The starting design is a 78-residue minibinder against a DUF4258 domain-containing protein from Sphingomonadaceae. All structures and binding effects described here are computed, not measured.

Target sequence: MIAFDIDDAGIHTRGRSSLTRHARQRMKDRSIPLSIIEALLDFGERMPCGNGTETCFFTKKSWRHFAAYLGLEARYFERYRSVYVVVANDGEVITTCWRH

Starting binder: QPEMTEKERLVLLKAIAIRIIDRYLKEEGVTKKQAKELRKMKKKISKAKNLKAFRKHLFTFKKFIKKIKADIEKKKKQ

Modelled complex:
């Protein structure tokens, strides 16, 4: 019997090495679940920051798209609407934060 | 800050998995046979009632997505 650790591996084929140690520390410090970061990476919009990094975040449109997949329970996730991540050139998540 | 409940985690993880399936169903390199399997898997994931049932499907899902991804990349290099 093989047990999956959803919190460790997430849904994507990328393992824990797809986040820097800095990003993992920020997740803990800021109480941002890994599964929310995965949702951002899949549903979110991306904007270049210069120097090859991108910010990934929810717009009104992308949040509505995500909410459609969540269904009636979407309202329980509303606070996560303001989360963003910064992604490096190689696709690694380098930090995450609450947008103000 | 309150931690996400198991029910909330299930809802979120299902949403992510189904979104990924829908993306691959639109991919030009996916065969009709693969699309049929993706739709089957989407239905199974949608019906999972708890994290245990979901984890069972997640293992198969990840393997299958990896294979499809590799097949598509191989075709693009030809």
């Amino acid at each position: 019997m093989i047990a999956f650790d959803i919190d460790d591996a997430g849904i994507h084929t990328r393992g824990r090495s797809s986040l820097t140690r800095h990003a993992r520390q920020r997740m803990k410090d800021r109480s941002i679940p890994l599964s929310i970061i995965e949702a951002l990476l899949d549903f979110g919009e991306r904007m270049p920051c210069g120097n090859g990094t991108e910010t990934c975040f929810f717009t009104k449109k992308s949040w509505r798209h995500f909410a459609a997949y969540l269904g009636l329970e979407a309202r329980y996730f509303e606070r996560y609407r303001s989360v963003y991540v910064v992604v490096a050139n190689d696709g690694e998540v380098i930090t995450t934060c609450w947008r103000h | 800050q309150p931690e996400m409940t198991e029910k909330e985690r299930l809802v979120l993880l299902k949403a992510i998995a189904i979104r990924i399936i829908d993306r691959y169903l639109k991919e030009e390199g996916v065969t009709k046979k693969q699309a049929k399997e993706l739709r089957k898997m989407k239905k199974k994931i949608s019906k999972a009632k708890n994290l245990k049932a979901f984890r069972k499907h997640l293992f198969t899902f990840k393997k299958f997505i990896k294979k499809i991804k590799a097949d598509i990349e191989k075709k693009k290099k030809q």

The binder's first helix lays Val11, Leu12, Ala15 and Ile16 on a largely hydrophobic target surface that includes Ile36, Ala39, Phe66, Tyr69, Leu70 and Phe77. Further along, binder Arg19 and Arg23 form salt bridges with target Asp42. The third helix meets the target's loop around Ile11.

Mutations are always in the binder, and each round is compared with the baseline, the best design so far.

## Round 1: position 9

The mutation p.Arg9Leu replaces a first-helix arginine that has no steady target contact. The modelled interface improves, and this becomes the baseline. Leu9 only grazes target Ser35, so contacts explain little, though an uncharged side chain may sit more comfortably beside the hydrophobic face.

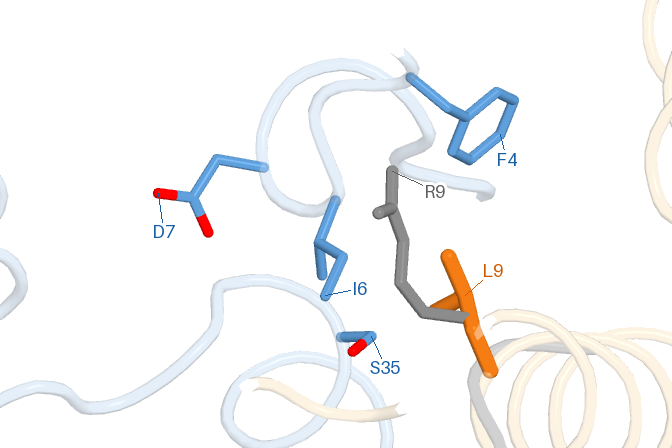
The p.Arg9Leu site with target Phe4, Ile6, Asp7 and Ser35; in close-ups the old side chain is gray, the new one orange and the target blue. These views use one predicted model apiece and draw its polar contacts as dashes; some don't hold up in repeat predictions, and the text doesn't count them.

## Round 2: positions 8, 19 and 51

This round combines p.Glu8Asp, p.Arg19Ala and p.Leu51Gln. Glu8 rests on target Tyr76 and Phe77, Arg19 lies against target Phe43, His65 and Tyr69, and Leu51 has no steady contact.

Computed binding goes down, and the baseline stays. The pose shifts, Asp8 loses target Tyr76, Ala19 loses target His65, and Gln51 makes no steady contact. Shorter side chains probably cover the aromatics less well, but no mutation is isolated.

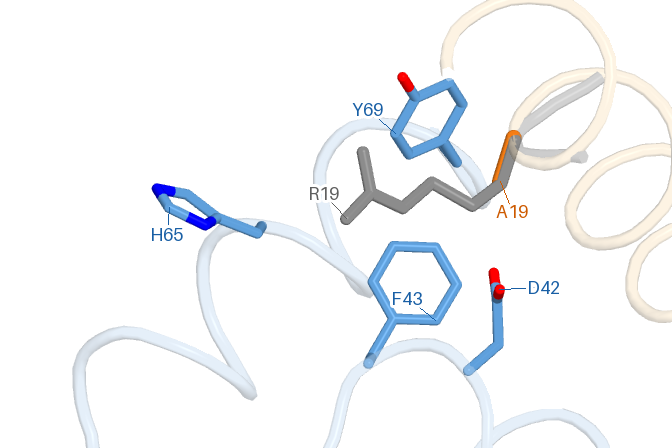
The p.Arg19Ala site with target Asp42, Phe43, His65 and Tyr69.

## Round 3: position 17

With p.Ala17Trp, a large ring replaces a methyl group that just reaches target Ile11. Computed binding holds level, so Ala17 stays. Trp17 packs on target Ala9 and binder Lys62 gains a salt bridge to target Asp8, apparently without net benefit.

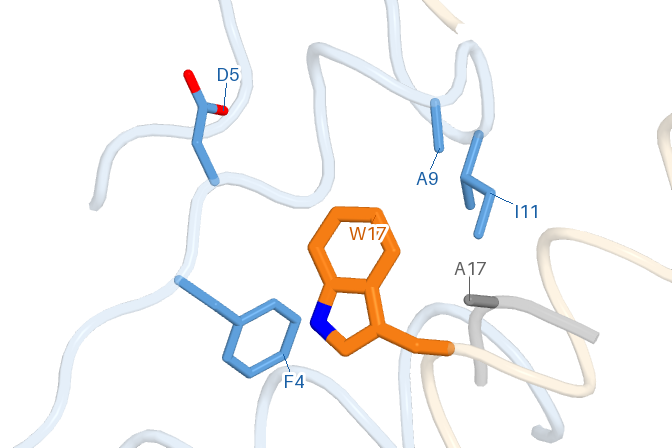
The p.Ala17Trp site with target Phe4, Asp5, Ala9 and Ile11.

## Round 4: position 20

Binder Ile20 lightly touches target Ile11, His12 and Asp42 before p.Ile20Thr. The modelled interface is about as good, and Ile20 is retained. Thr20 still brushes target Ile11 and Asp42, suggesting a peripheral position that tolerates a small polar group.

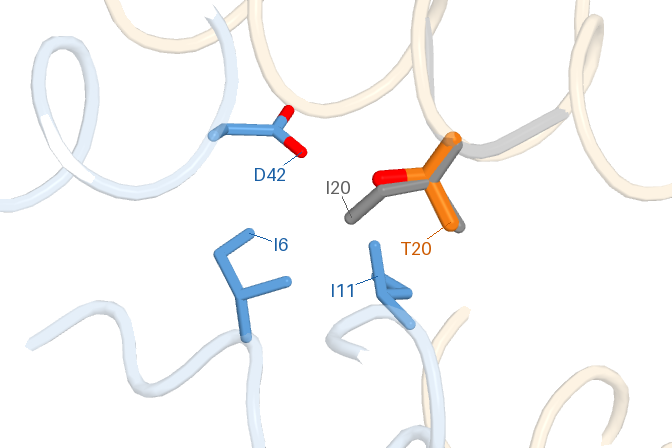
The p.Ile20Thr site with target Ile6, Ile11 and Asp42, the old binder laid onto the new pose.

## Round 5: position 62

The mutation p.Lys62Gln removes a third-helix lysine that hydrogen-bonds to the backbone of target Gly10 and packs on target Ile11. Predicted binding hardly moves, leaving the baseline as it is. Gln62 merely skims target Ala9, so the lysine's contacts seem dispensable.

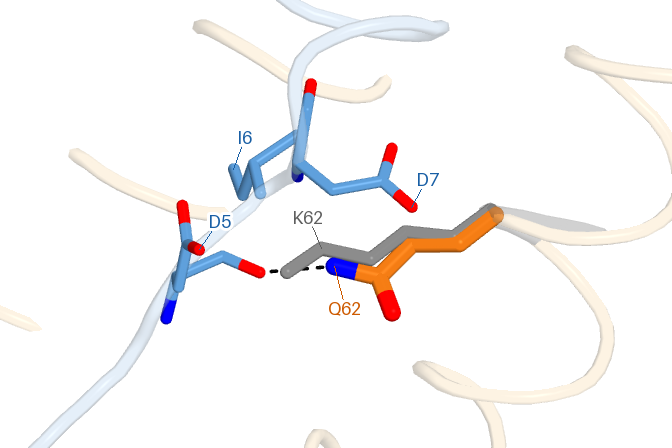
The p.Lys62Gln site with target Asp5, Ile6 and Asp7, the old binder laid onto the new pose.

## Round 6: positions 9, 11 and 58

Here p.Leu9Val, p.Val11Gln and p.Leu58Ser come together. Leu9 grazes target Ser35, Val11 sits against target Leu70, Glu73 and Phe77, and Leu58 packs on target Ile11.

The variant is expected to be a far weaker binder and is dropped. It has no reliable pose from which to read contacts. Polar groups at two hydrophobic contacts are a plausible cause, though the mutations cannot be separated.

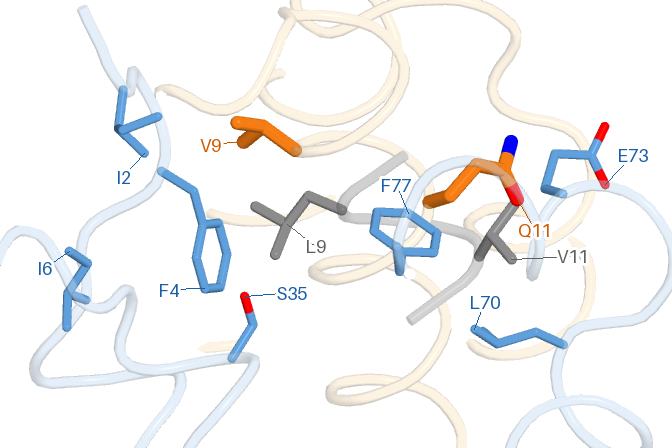
The p.Val11Gln and p.Leu9Val sites with nearby target residues, including Ser35, Leu70, Glu73 and Phe77.

## Round 7: position 19

The mutation p.Arg19Tyr exchanges the arginine lying on target Phe43, His65 and Tyr69 for an aromatic residue. Computed binding goes up, and Tyr19 joins the baseline.

The tyrosine keeps those partners, packs on target Asp42 and hydrogen-bonds to its backbone, while binder Arg23 loses its own bond to that backbone. A rigid ring with a polar tip probably suits this aromatic patch better than a flexible charged chain.

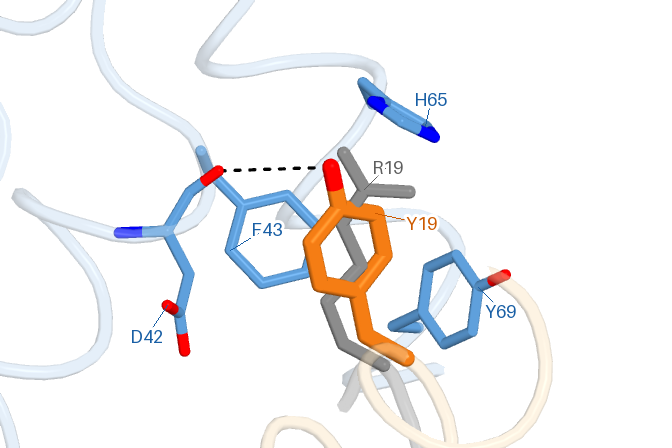
The p.Arg19Tyr site with target Asp42, Phe43, His65 and Tyr69.

## Round 8: positions 3, 8 and 62

This round brings p.Glu3Ser, p.Glu8Met and p.Lys62Arg. Glu3, in the N-terminal loop, has no steady contact, and Glu8 rests on target Tyr76 and Phe77. In this baseline, Lys62 only brushes target Ala9, Gly10 and His12.

The design is expected to be a stronger binder, and all three carry forward. Ser3 hydrogen-bonds through its backbone to target Asp7, Arg79 and Tyr80, also bonds to Asp7 and the Ser31 backbone, and packs on Pro33. Met8 covers the same aromatics as glutamate without the charge. Arg62 bonds to the backbone of target Gly10 and Ile11 and packs on Thr13. Any of these could contribute.

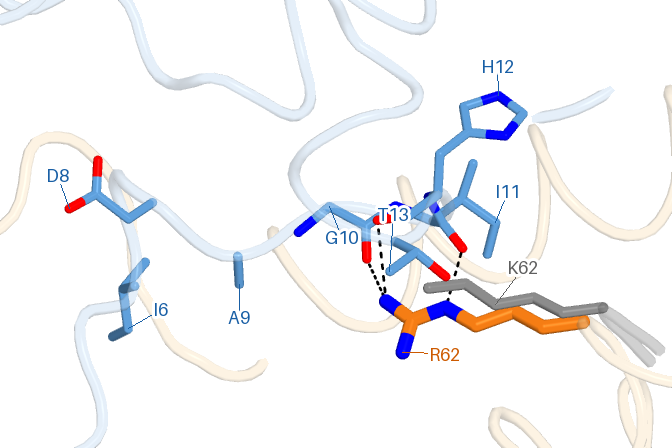
The p.Lys62Arg site with target Ile6 and residues Asp8 through Thr13.

## Round 9: positions 15, 16 and 17

The mutations p.Ala15Leu, p.Ile16Glu and p.Ala17Asn alter the middle of the first helix. Ala15 packs on target Tyr69 and Leu70, Ile16 on target Ile11, Glu38 and Ala39, and Ala17 on target Ile11.

The modelled interface deteriorates sharply, with no dependable pose, and the set is discarded. Leu15 may crowd a tight spot, and Glu16 may be repelled by target Glu38, but neither idea is tested alone.

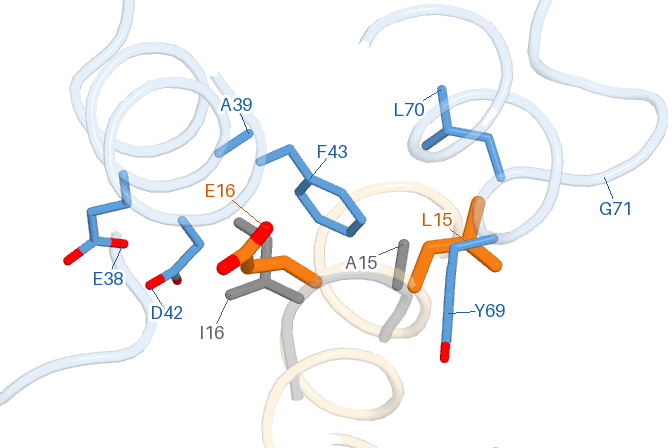
The p.Ile16Glu and p.Ala15Leu sites with target residues including Glu38, Ala39, Tyr69 and Leu70, the variant laid onto the earlier pose.

## Round 10: position 22

Binder Asp22, changed by p.Asp22Met, hydrogen-bonds to target Tyr69 and packs against it. Computed binding goes down steeply, so the aspartate stays.

Met22 finds no steady partner and the pose shifts. Binder Leu13 and Phe54 lose target Ile11, and binder Arg62 loses its bond to target Gly10. The link to Tyr69, which methionine does not reproduce, probably helps hold the whole binder in register.

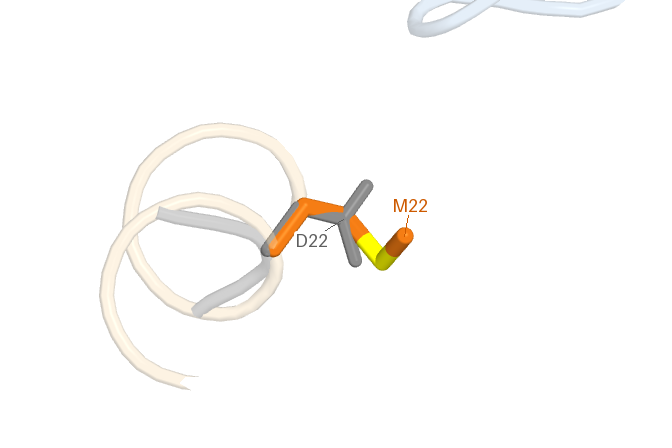
The p.Asp22Met site, the old binder laid onto the new pose, with no target residue close enough to draw.

## Round 11: positions 8, 54 and 58

The combination p.Met8Ile, p.Phe54Leu and p.Leu58Ile swaps one hydrophobic residue for another at each site. Met8 covers target Tyr76 and Phe77, while Phe54 and Leu58 both meet target Ile11.

A much weaker binder is expected, and the baseline stands. No trustworthy pose emerges. Side-chain shape seems to matter as well as hydrophobicity, either at the interface or in the binder's own packing.

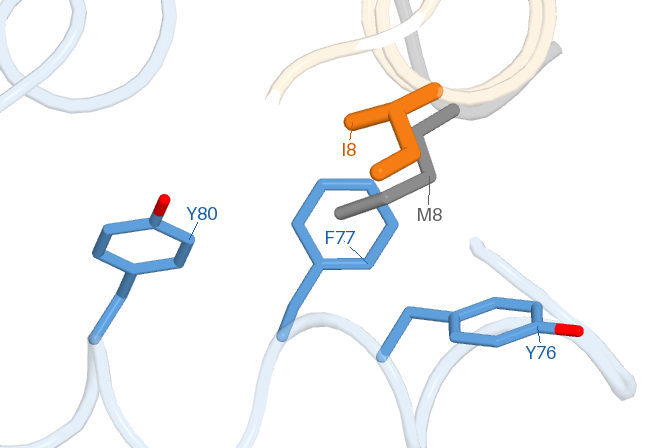
The p.Met8Ile site with target Tyr76, Phe77 and Tyr80.

## Round 12: position 65

The mutation p.Ile65Met changes a third-helix residue with no steady target contact. Computed binding is essentially unchanged, and Ile65 remains. Met65 also stays clear of the target, which likely explains the indifference.

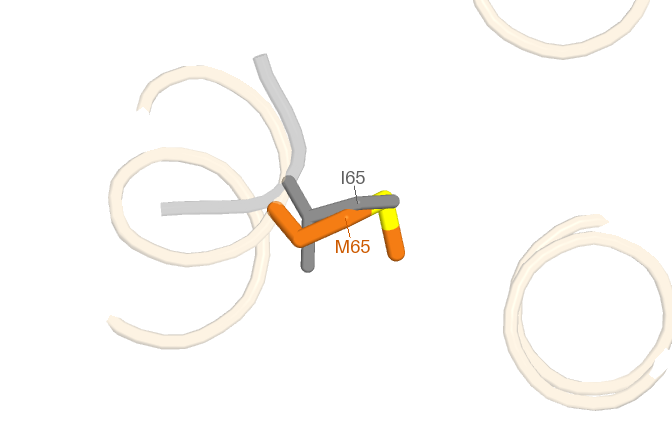
The p.Ile65Met site, with no target residue close enough to draw.

## Round 13: position 66

With p.Lys66Asp, the charge reverses on a residue that has no steady contact in the baseline. The modelled interface neither improves nor deteriorates appreciably, so Lys66 is kept. Asp66 hydrogen-bonds to target Thr13, but an exposed bond may gain little over bonding to water.

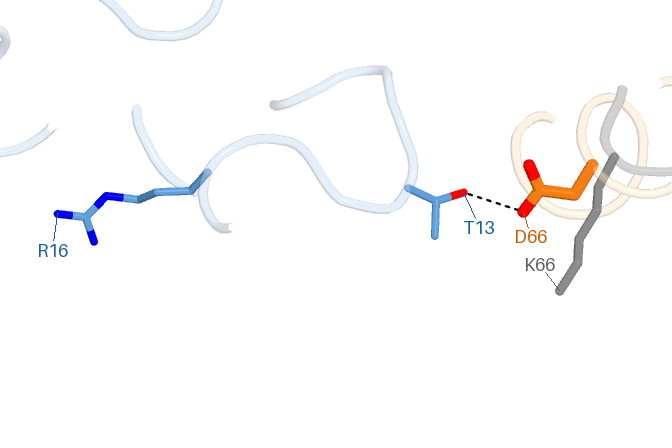
The p.Lys66Asp site with target Thr13 and Arg16.

## Round 14: positions 8, 17 and 58

This round joins p.Met8Val, p.Ala17Leu and p.Leu58Phe. Met8 lies on target Tyr76 and Phe77, and Ala17 and Leu58 both touch target Ile11.

Computed binding falls a long way, no pose is credible, and nothing is kept. Valine may be too short, or the larger residues may crowd target Ile11 together. Bulk at 17 alone is a doubtful cause, since an earlier baseline tolerates tryptophan there.

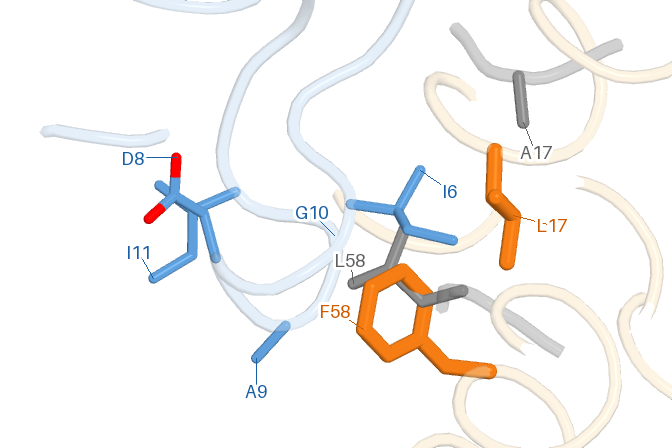
The p.Leu58Phe and p.Ala17Leu sites with target Ile6, Asp8, Ala9, Gly10 and Ile11.

## Round 15: position 66

The mutation p.Lys66Phe puts a ring in place of the lysine, which has no steady partner. The variant is expected to bind about as well and is not adopted. Phe66 packs on target Thr13, but with basic, acidic and aromatic residues faring alike, this position appears permissive.

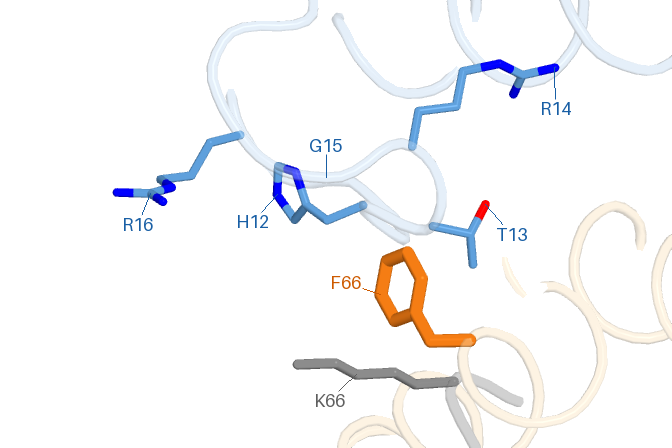
The p.Lys66Phe site with target His12 through Arg16.

## Round 16: position 3

Before p.Ser3Asn, binder Ser3 hydrogen-bonds to target Asp7, Ser31, Arg79 and Tyr80 and packs on Pro33. Computed binding stays roughly level, and Ser3 remains. Asn3 only brushes target Arg79, while binder Met4 gains contact with target Ile6. The serine's network therefore seems inessential.

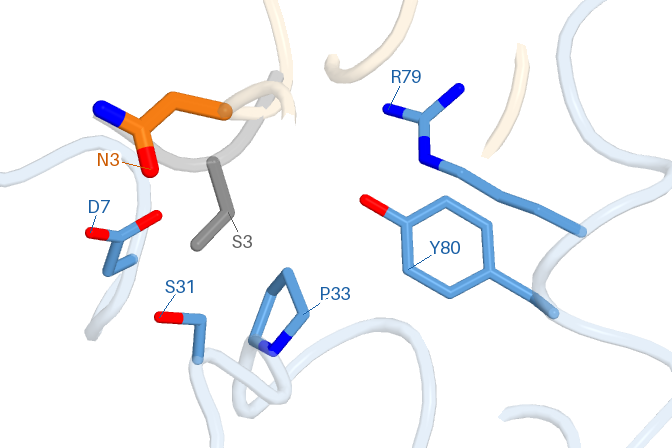
The p.Ser3Asn site with target Asp7, Ser31, Pro33, Arg79 and Tyr80.

## The final design

The best design is the round 8 baseline, carrying p.Glu3Ser, p.Glu8Met, p.Arg9Leu, p.Arg19Tyr and p.Lys62Arg. It is expected to be a far stronger binder than the start, and its interface is modelled with confidence.

Final binder: QPSMTEKMLLVLLKAIAIYIIDRYLKEEGVTKKQAKELRKMKKKISKAKNLKAFRKHLFTFRKFIKKIKADIEKKKKQ

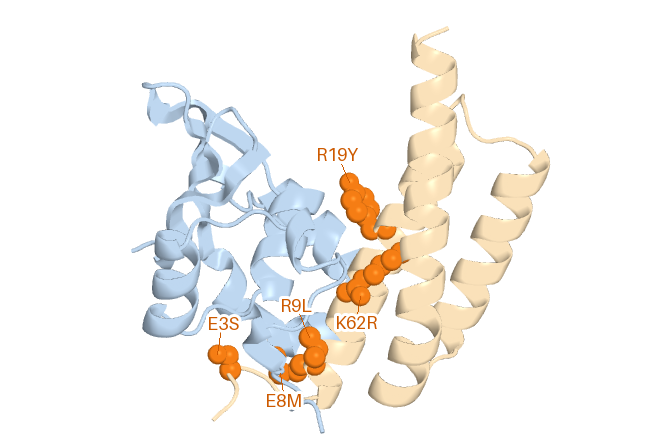
The final complex, with the target pale blue, the binder pale orange and side chains that differ from the start as orange spheres.

## What the target wants

The predictions favor a hydrophobic first-helix face: binder Met8, Val11, Leu12, Ala15 and Ile16 against the surface running from target Ile36 and Ala39 to Tyr69, Leu70 and Phe77. Binder Leu13, Ala17, Phe54, Leu58 and Phe61 gather around target Ile11. Support for these residues comes from contacts and combined mutations.

Single mutations give the clearest preferences: leucine over arginine at binder position 9, tyrosine at 19 against target Phe43, His65 and Tyr69, and aspartate at 22 to hydrogen-bond with target Tyr69. Binder positions 3, 20, 62, 65 and 66 tolerate the alternatives tried, and added contacts at 17 or 66 bring no clear predicted gain.

The predictions argue against trading Asp22 for a hydrophobic residue, adding polar groups to the hydrophobic contacts, or reshaping several of those contacts at once.